A tryptophan sits in the loop at the tail end of our target, its broad indole ring just past the last helix and next door to an aspartate. The target is an HPt domain-containing protein from Penicillium, and the design facing it is a 93-residue helical minibinder. Every structure here, like every gain, loss or tie in binding, is a computational estimate rather than a measurement.

Target sequence: MANEQFESRIKRNFDIVIFSQLLGTDHEENRLNSYLTLYAHISNASQAIDEMKGALCNNDICQLRSLCDDLRHTSKALGMYRISESCEDILIKSTKMDQKNTLRDNEGDAGGLHIDVALAGLEANLASVRATVDTFYAEIWLNSQWDLGD

Starting binder: MSKEEVLEKYREAVKEIMEKEKDPQKIAWKAIKAMIKFAKKNSKKPFDLEEFMKFLVSPKVSKLLVDFILAVKKGQPDDAANAMAKILAMYLN

A script chooses the mutations, always in the binder. Each variant is built on and compared with the incumbent, the best design so far. The first incumbent is the starting binder, which cannot be placed on the target with confidence.

We begin with I32V+L65K+I69V, which trims isoleucines in helices 2 and 4 and puts a charge in helix 4. None of the old residues has a reliable contact. Carrying these mutations, the binder forms a weaker predicted interaction than the incumbent does. Its placement is also uncertain, so contacts cannot explain the drop.

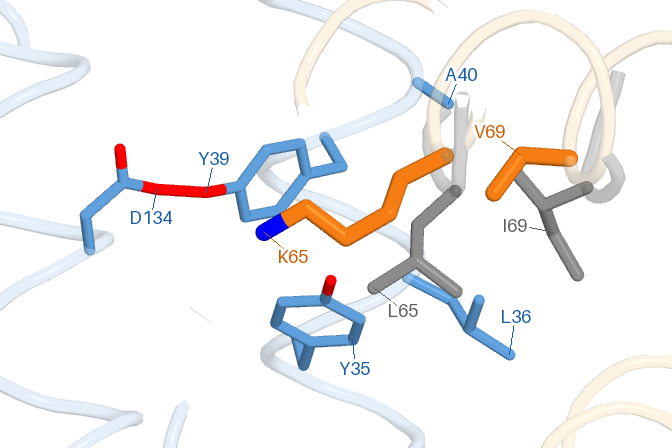
L65K and I69V are overlaid near target Y35, L36 and Y39, with old side chains in gray, new ones in orange and target residues in blue. Only one of the repeated predictions is pictured each time, with dashes for its possible hydrogen bonds; a bond that most other predictions lack is treated as absent in the text.

I32G removes a helix 2 side chain whose partners are unknown. The prediction: a worse binder. No clear binding mode emerges, though glycine's flexibility may cost the helix some stability.

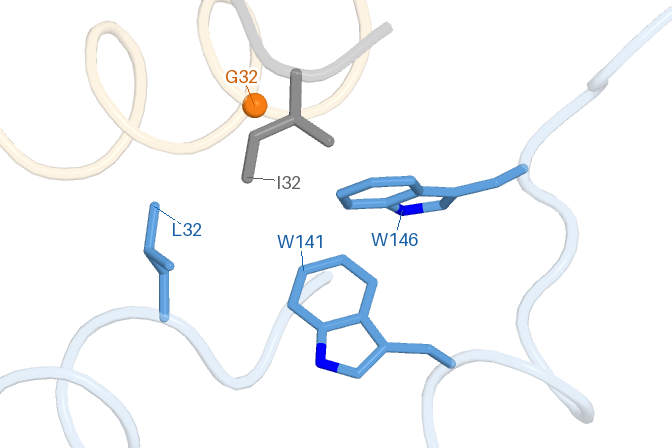
I32G is shown with target L32, W141 and W146.

I32T+L65F+V66E swaps three aliphatic residues, all without assigned contacts, for a polar, an aromatic and an acidic one. Under this variant, interaction with the target is expected to be disfavoured. There is no dependable interface to tell us why.

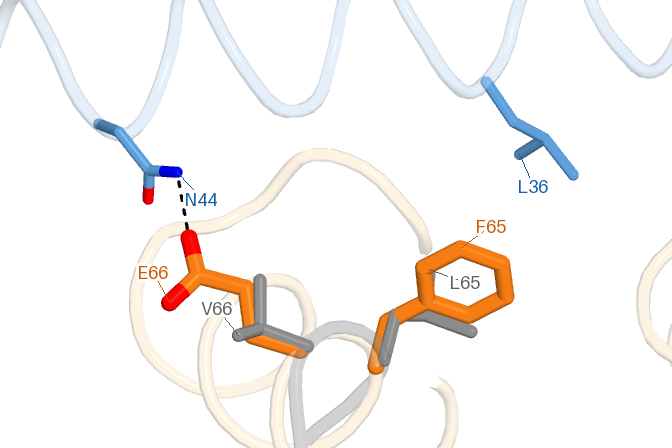
V66E and L65F are overlaid near target L36 and N44.

E50L replaces a helix 3 glutamate, with no established partner, by a greasy leucine. With it, the modelled interaction is weaker than the incumbent's. The binder remains unplaced, and the cause is open.

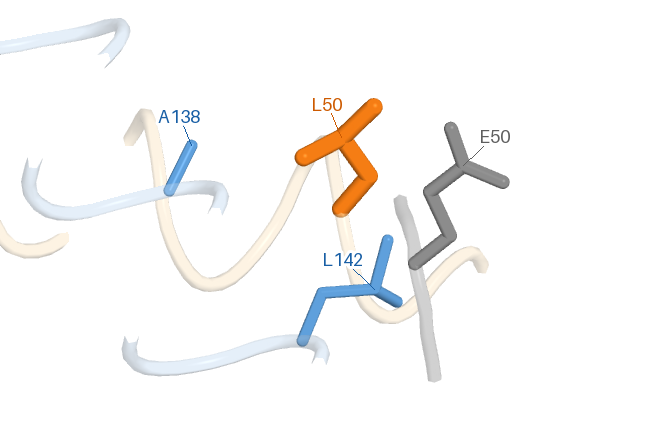
E50L is shown with target A138 and L142.

E50L+M53V+S58E combines that leucine with a shorter side chain in helix 3 and an acid in the following loop, again at positions without defined contacts. The computed result: a worse binder. The extra mutations do not settle where it sits.

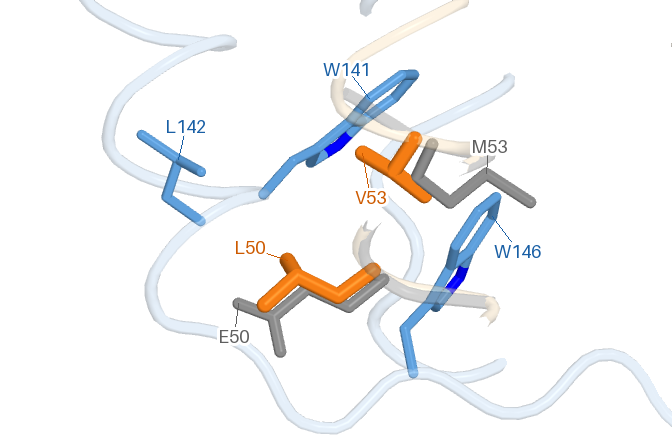
M53V and E50L are overlaid near target W141, L142 and W146.

K33I+I36T+V57I removes a charge and adds a hydroxyl in helix 2, and enlarges a loop valine. What the old residues touch is unknown. Binding is predicted to be disfavoured, with no trustworthy contacts to interpret.

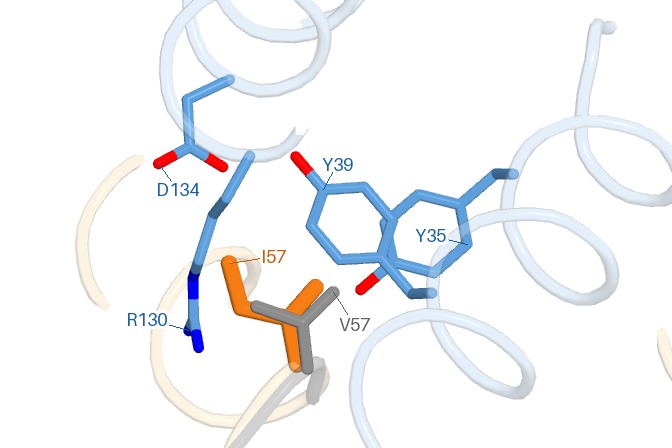
V57I is overlaid near target Y35, Y39, R130 and D134.

L65A cuts back the helix 4 leucine, which has no known partner. Carrying it, the binder makes a weaker computed interaction than the incumbent. Lost hydrophobic packing is possible, but the complex is too uncertain to show it.

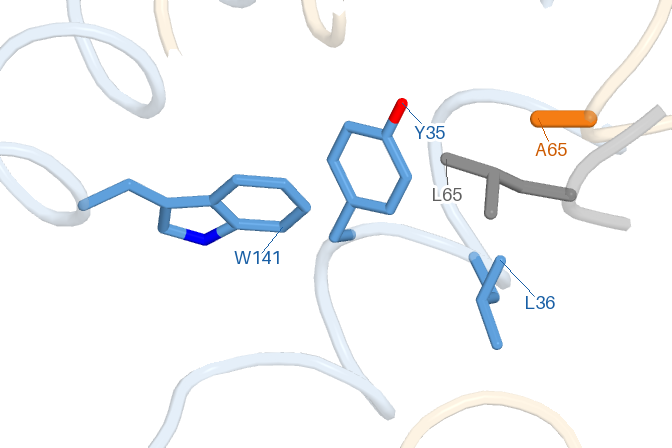
L65A is shown with target Y35, L36 and W141.

Q25Y+S62A+V66Q adds an aromatic ring to helix 2, while helix 4 loses a hydroxyl and gains an amide. These positions also lack reliable contacts. The prediction: a far better binder, and one that now docks confidently.

Binder Y25 lies against target L32 and N33 and hydrogen bonds to N33. Binder A62 nestles against target Y35 and Y39, and Q66 also meets that Y39. Plausibly, tyrosine suits a patch that is part greasy and part polar, while alanine lets helix 4 approach the aromatic rings without burying a hydroxyl. The credit cannot be divided, and all three mutations enter the new incumbent.

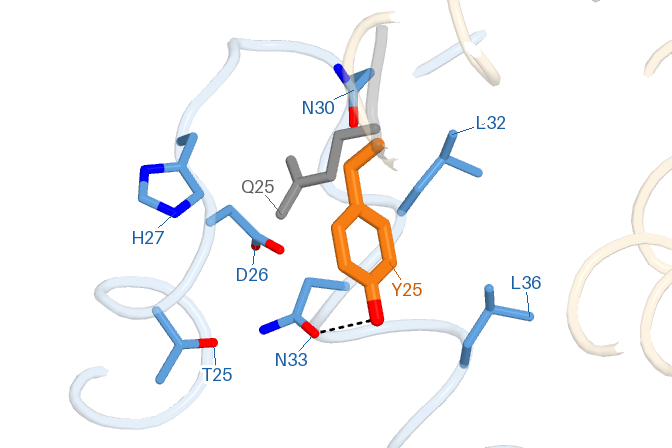
Q25Y is shown with target H27, N30, L32 and N33.

L49Y enlarges a helix 3 leucine that rests against target L142 and W146, the tail tryptophan. Under this variant, interaction is expected to be strongly disfavoured. The tyrosine only grazes L142 and no longer meets W146, and binder K40 loses its hydrogen bond to the backbone of target L148. The ring is probably a poor fit for this space and may shift the target's tail.

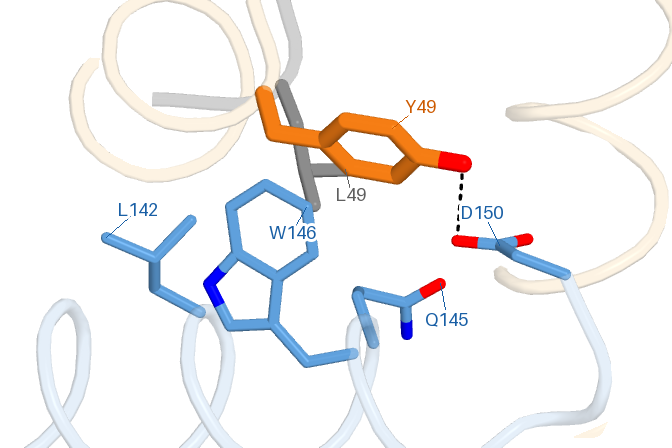
L49Y is shown with target L142, Q145, W146 and D150.

V57G strips the side chain from a loop valine that contacts target Y35, D134, A138 and W141, and whose backbone hydrogen bonds to Y35 and R130. With glycine here, the modelled interaction is far weaker than the incumbent's, and confident docking is lost. Glycine could still make backbone bonds, so the likely costs are missing packing and a floppier loop.

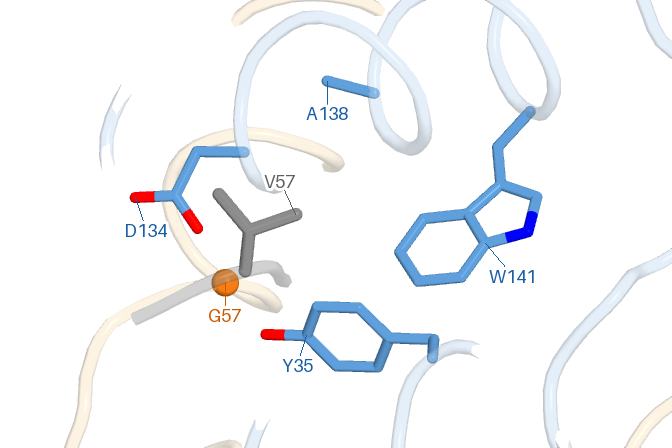
V57G is overlaid near target Y35, D134, A138 and W141.

Y25L+W29Q+I32Y reworks one face of helix 2. All three old residues touch target L32. Beyond that, Y25 bonds to target N33, W29 meets target N30, W141 and W146, and I32 shares W146. The computed result: a far worse binder, with no clear placement. Removing two contacting rings and adding bulk at position 32 could each contribute.

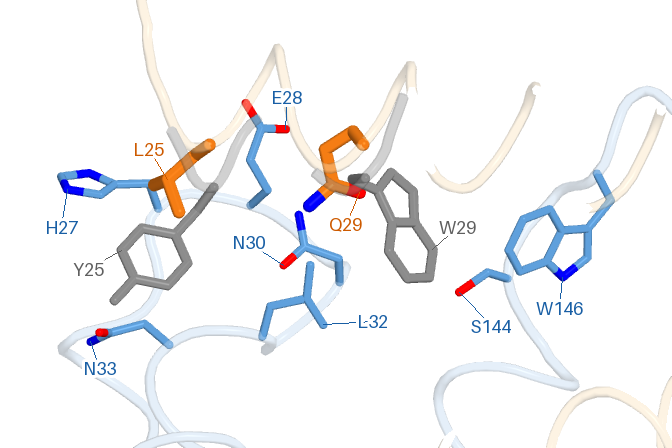
W29Q and Y25L are overlaid near target N30, L32, N33 and W146.

Y25Q+A62S+F68Y restores two starting residues and adds a hydroxyl to F68 in helix 4. In the incumbent, Y25 meets target L32 and N33, A62 meets target Y35 and Y39, and F68 has no consistent target partner. Interaction is predicted to be heavily disfavoured, and the binding mode becomes uncertain. This suggests that Y25, A62 or both matter, since Q66 is still present, although F68Y clouds the comparison.

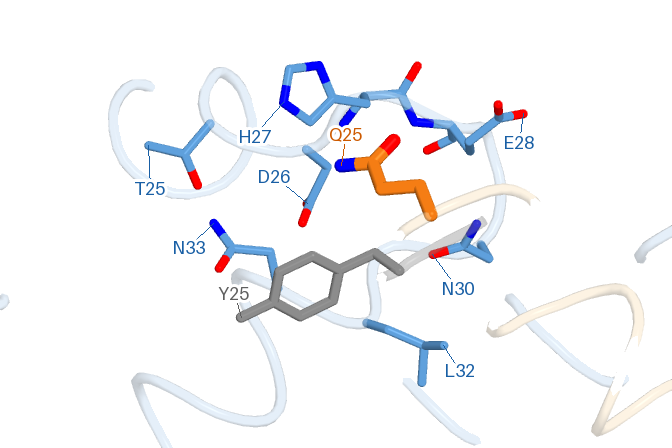
Y25Q is overlaid near target H27, N30, L32 and N33.

E50L returns, this time in a binder whose glutamate leans on target L142. Carrying it, the binder forms a far weaker predicted interaction than the incumbent and cannot be reliably positioned. Leucine beside leucine sounds attractive, so the contact does not explain this. The glutamate's charge or its comfort in water may matter.

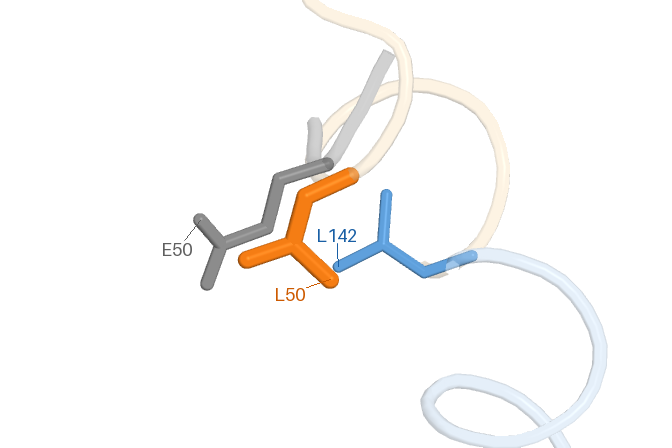
E50L is overlaid near target L142.

K33E reverses the charge of a helix 2 residue lying against target W146. The prediction: a better binder. E33 keeps that contact, adds target D147 and hydrogen bonds to its backbone. Binder K37 also gains a bond to that backbone, along with contact with target L148. In exchange, binder K40 loses its bond to the L148 backbone, L49 parts from target W146, and L65 loosens against target L36.

An acid beside an aspartate is a surprise, but the bond is to the main chain, and E33 may help position K37 one helical turn away. K33E joins the incumbent.

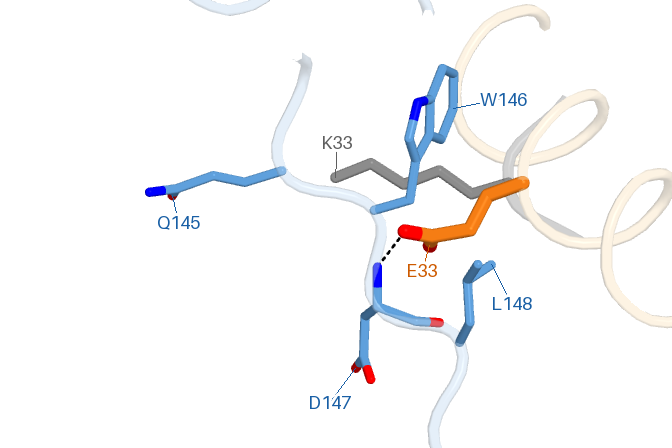
K33E is shown with target Q145, W146, D147 and L148.

L49Q+L65N+I69T makes three hydrophobic residues polar. L49 in helix 3 contacts target L142, while L65 and I69 in helix 4 only brush target L36. Under this variant, interaction is expected to be strongly disfavoured. No dependable docking remains, perhaps because polar groups disturb the greasy interface or the binder's own helix packing.

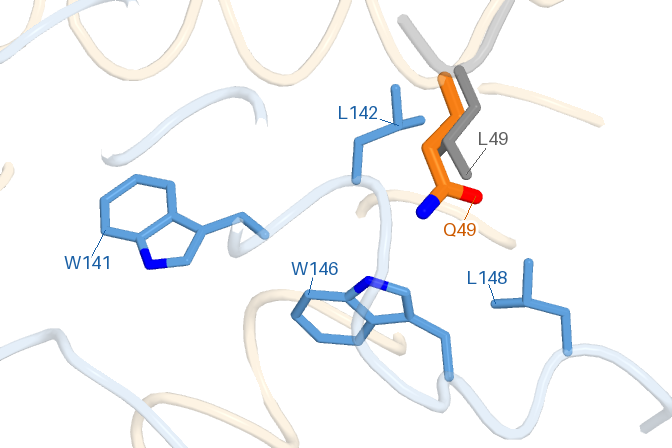
L49Q is overlaid near target W141, L142, W146 and L148.

I27A+L56M+K73E changes one residue each in helices 2, 3 and 4. L56 just skims target W141, and the other two make no lasting target contact. With these mutations, the modelled interaction is stronger than the incumbent's. M56 now settles against W141, and its backbone hydrogen bonds to target Y35, while A27 and E73 still have no steady partner on the target. Flexible methionine may follow the indole surface better than branched leucine, though the other mutations could act indirectly. All three are kept.

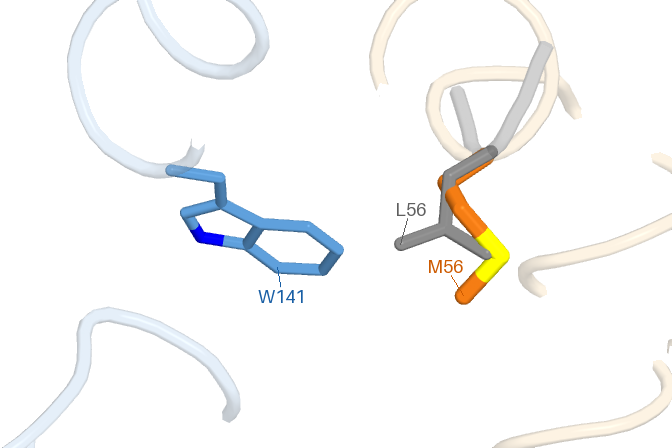
L56M is shown with target W141.

That makes the best design Q25Y+I27A+K33E+L56M+S62A+V66Q+K73E. It has a confidently modelled interface and is predicted to bind far better than the start.

Final binder: MSKEEVLEKYREAVKEIMEKEKDPYKAAWKAIEAMIKFAKKNSKKPFDLEEFMKFMVSPKVAKLLQDFILAVEKGQPDDAANAMAKILAMYLN

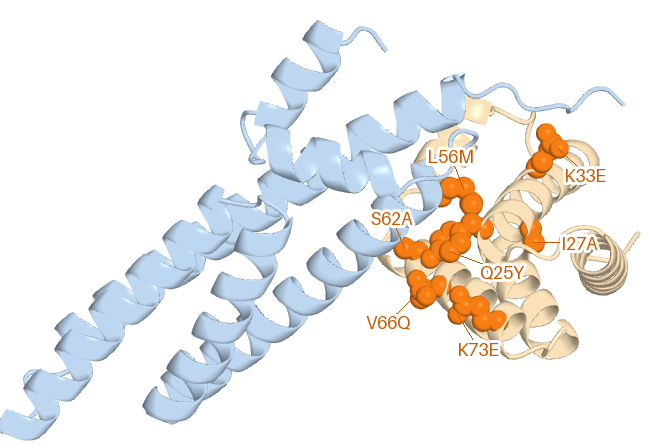
The whole final complex is shown with the target in pale blue, the binder in pale orange and side chains that differ from the start as orange spheres.

So what does this target want? The predictions favour a hydrophobic cover for its W141, L142 and W146, supplied by binder W29, I32, I36, L49, M53 and M56. At position 49, leucine suits that surface much better than tyrosine. The adjoining tail takes hydrogen bonds at the backbone of target D147, from a glutamate at binder position 33 and a lysine at 37.

Across the site, the favoured designs put an aromatic that can hydrogen bond at position 25, beside target L32 and N33, and a small nonpolar residue at 62, against target Y35 and Y39. Those choices, like methionine at 56, are supported only in combination with other mutations. Binder V57 adds a compact, branched side chain against target Y35 and the helix bearing D134 and A138.

The predictions argue against glycine at 57, tyrosine at 49 and leucine in place of E50. They also disfavour trading away the rings at 25 and 29 while enlarging 32, or turning 49, 65 and 69 polar together.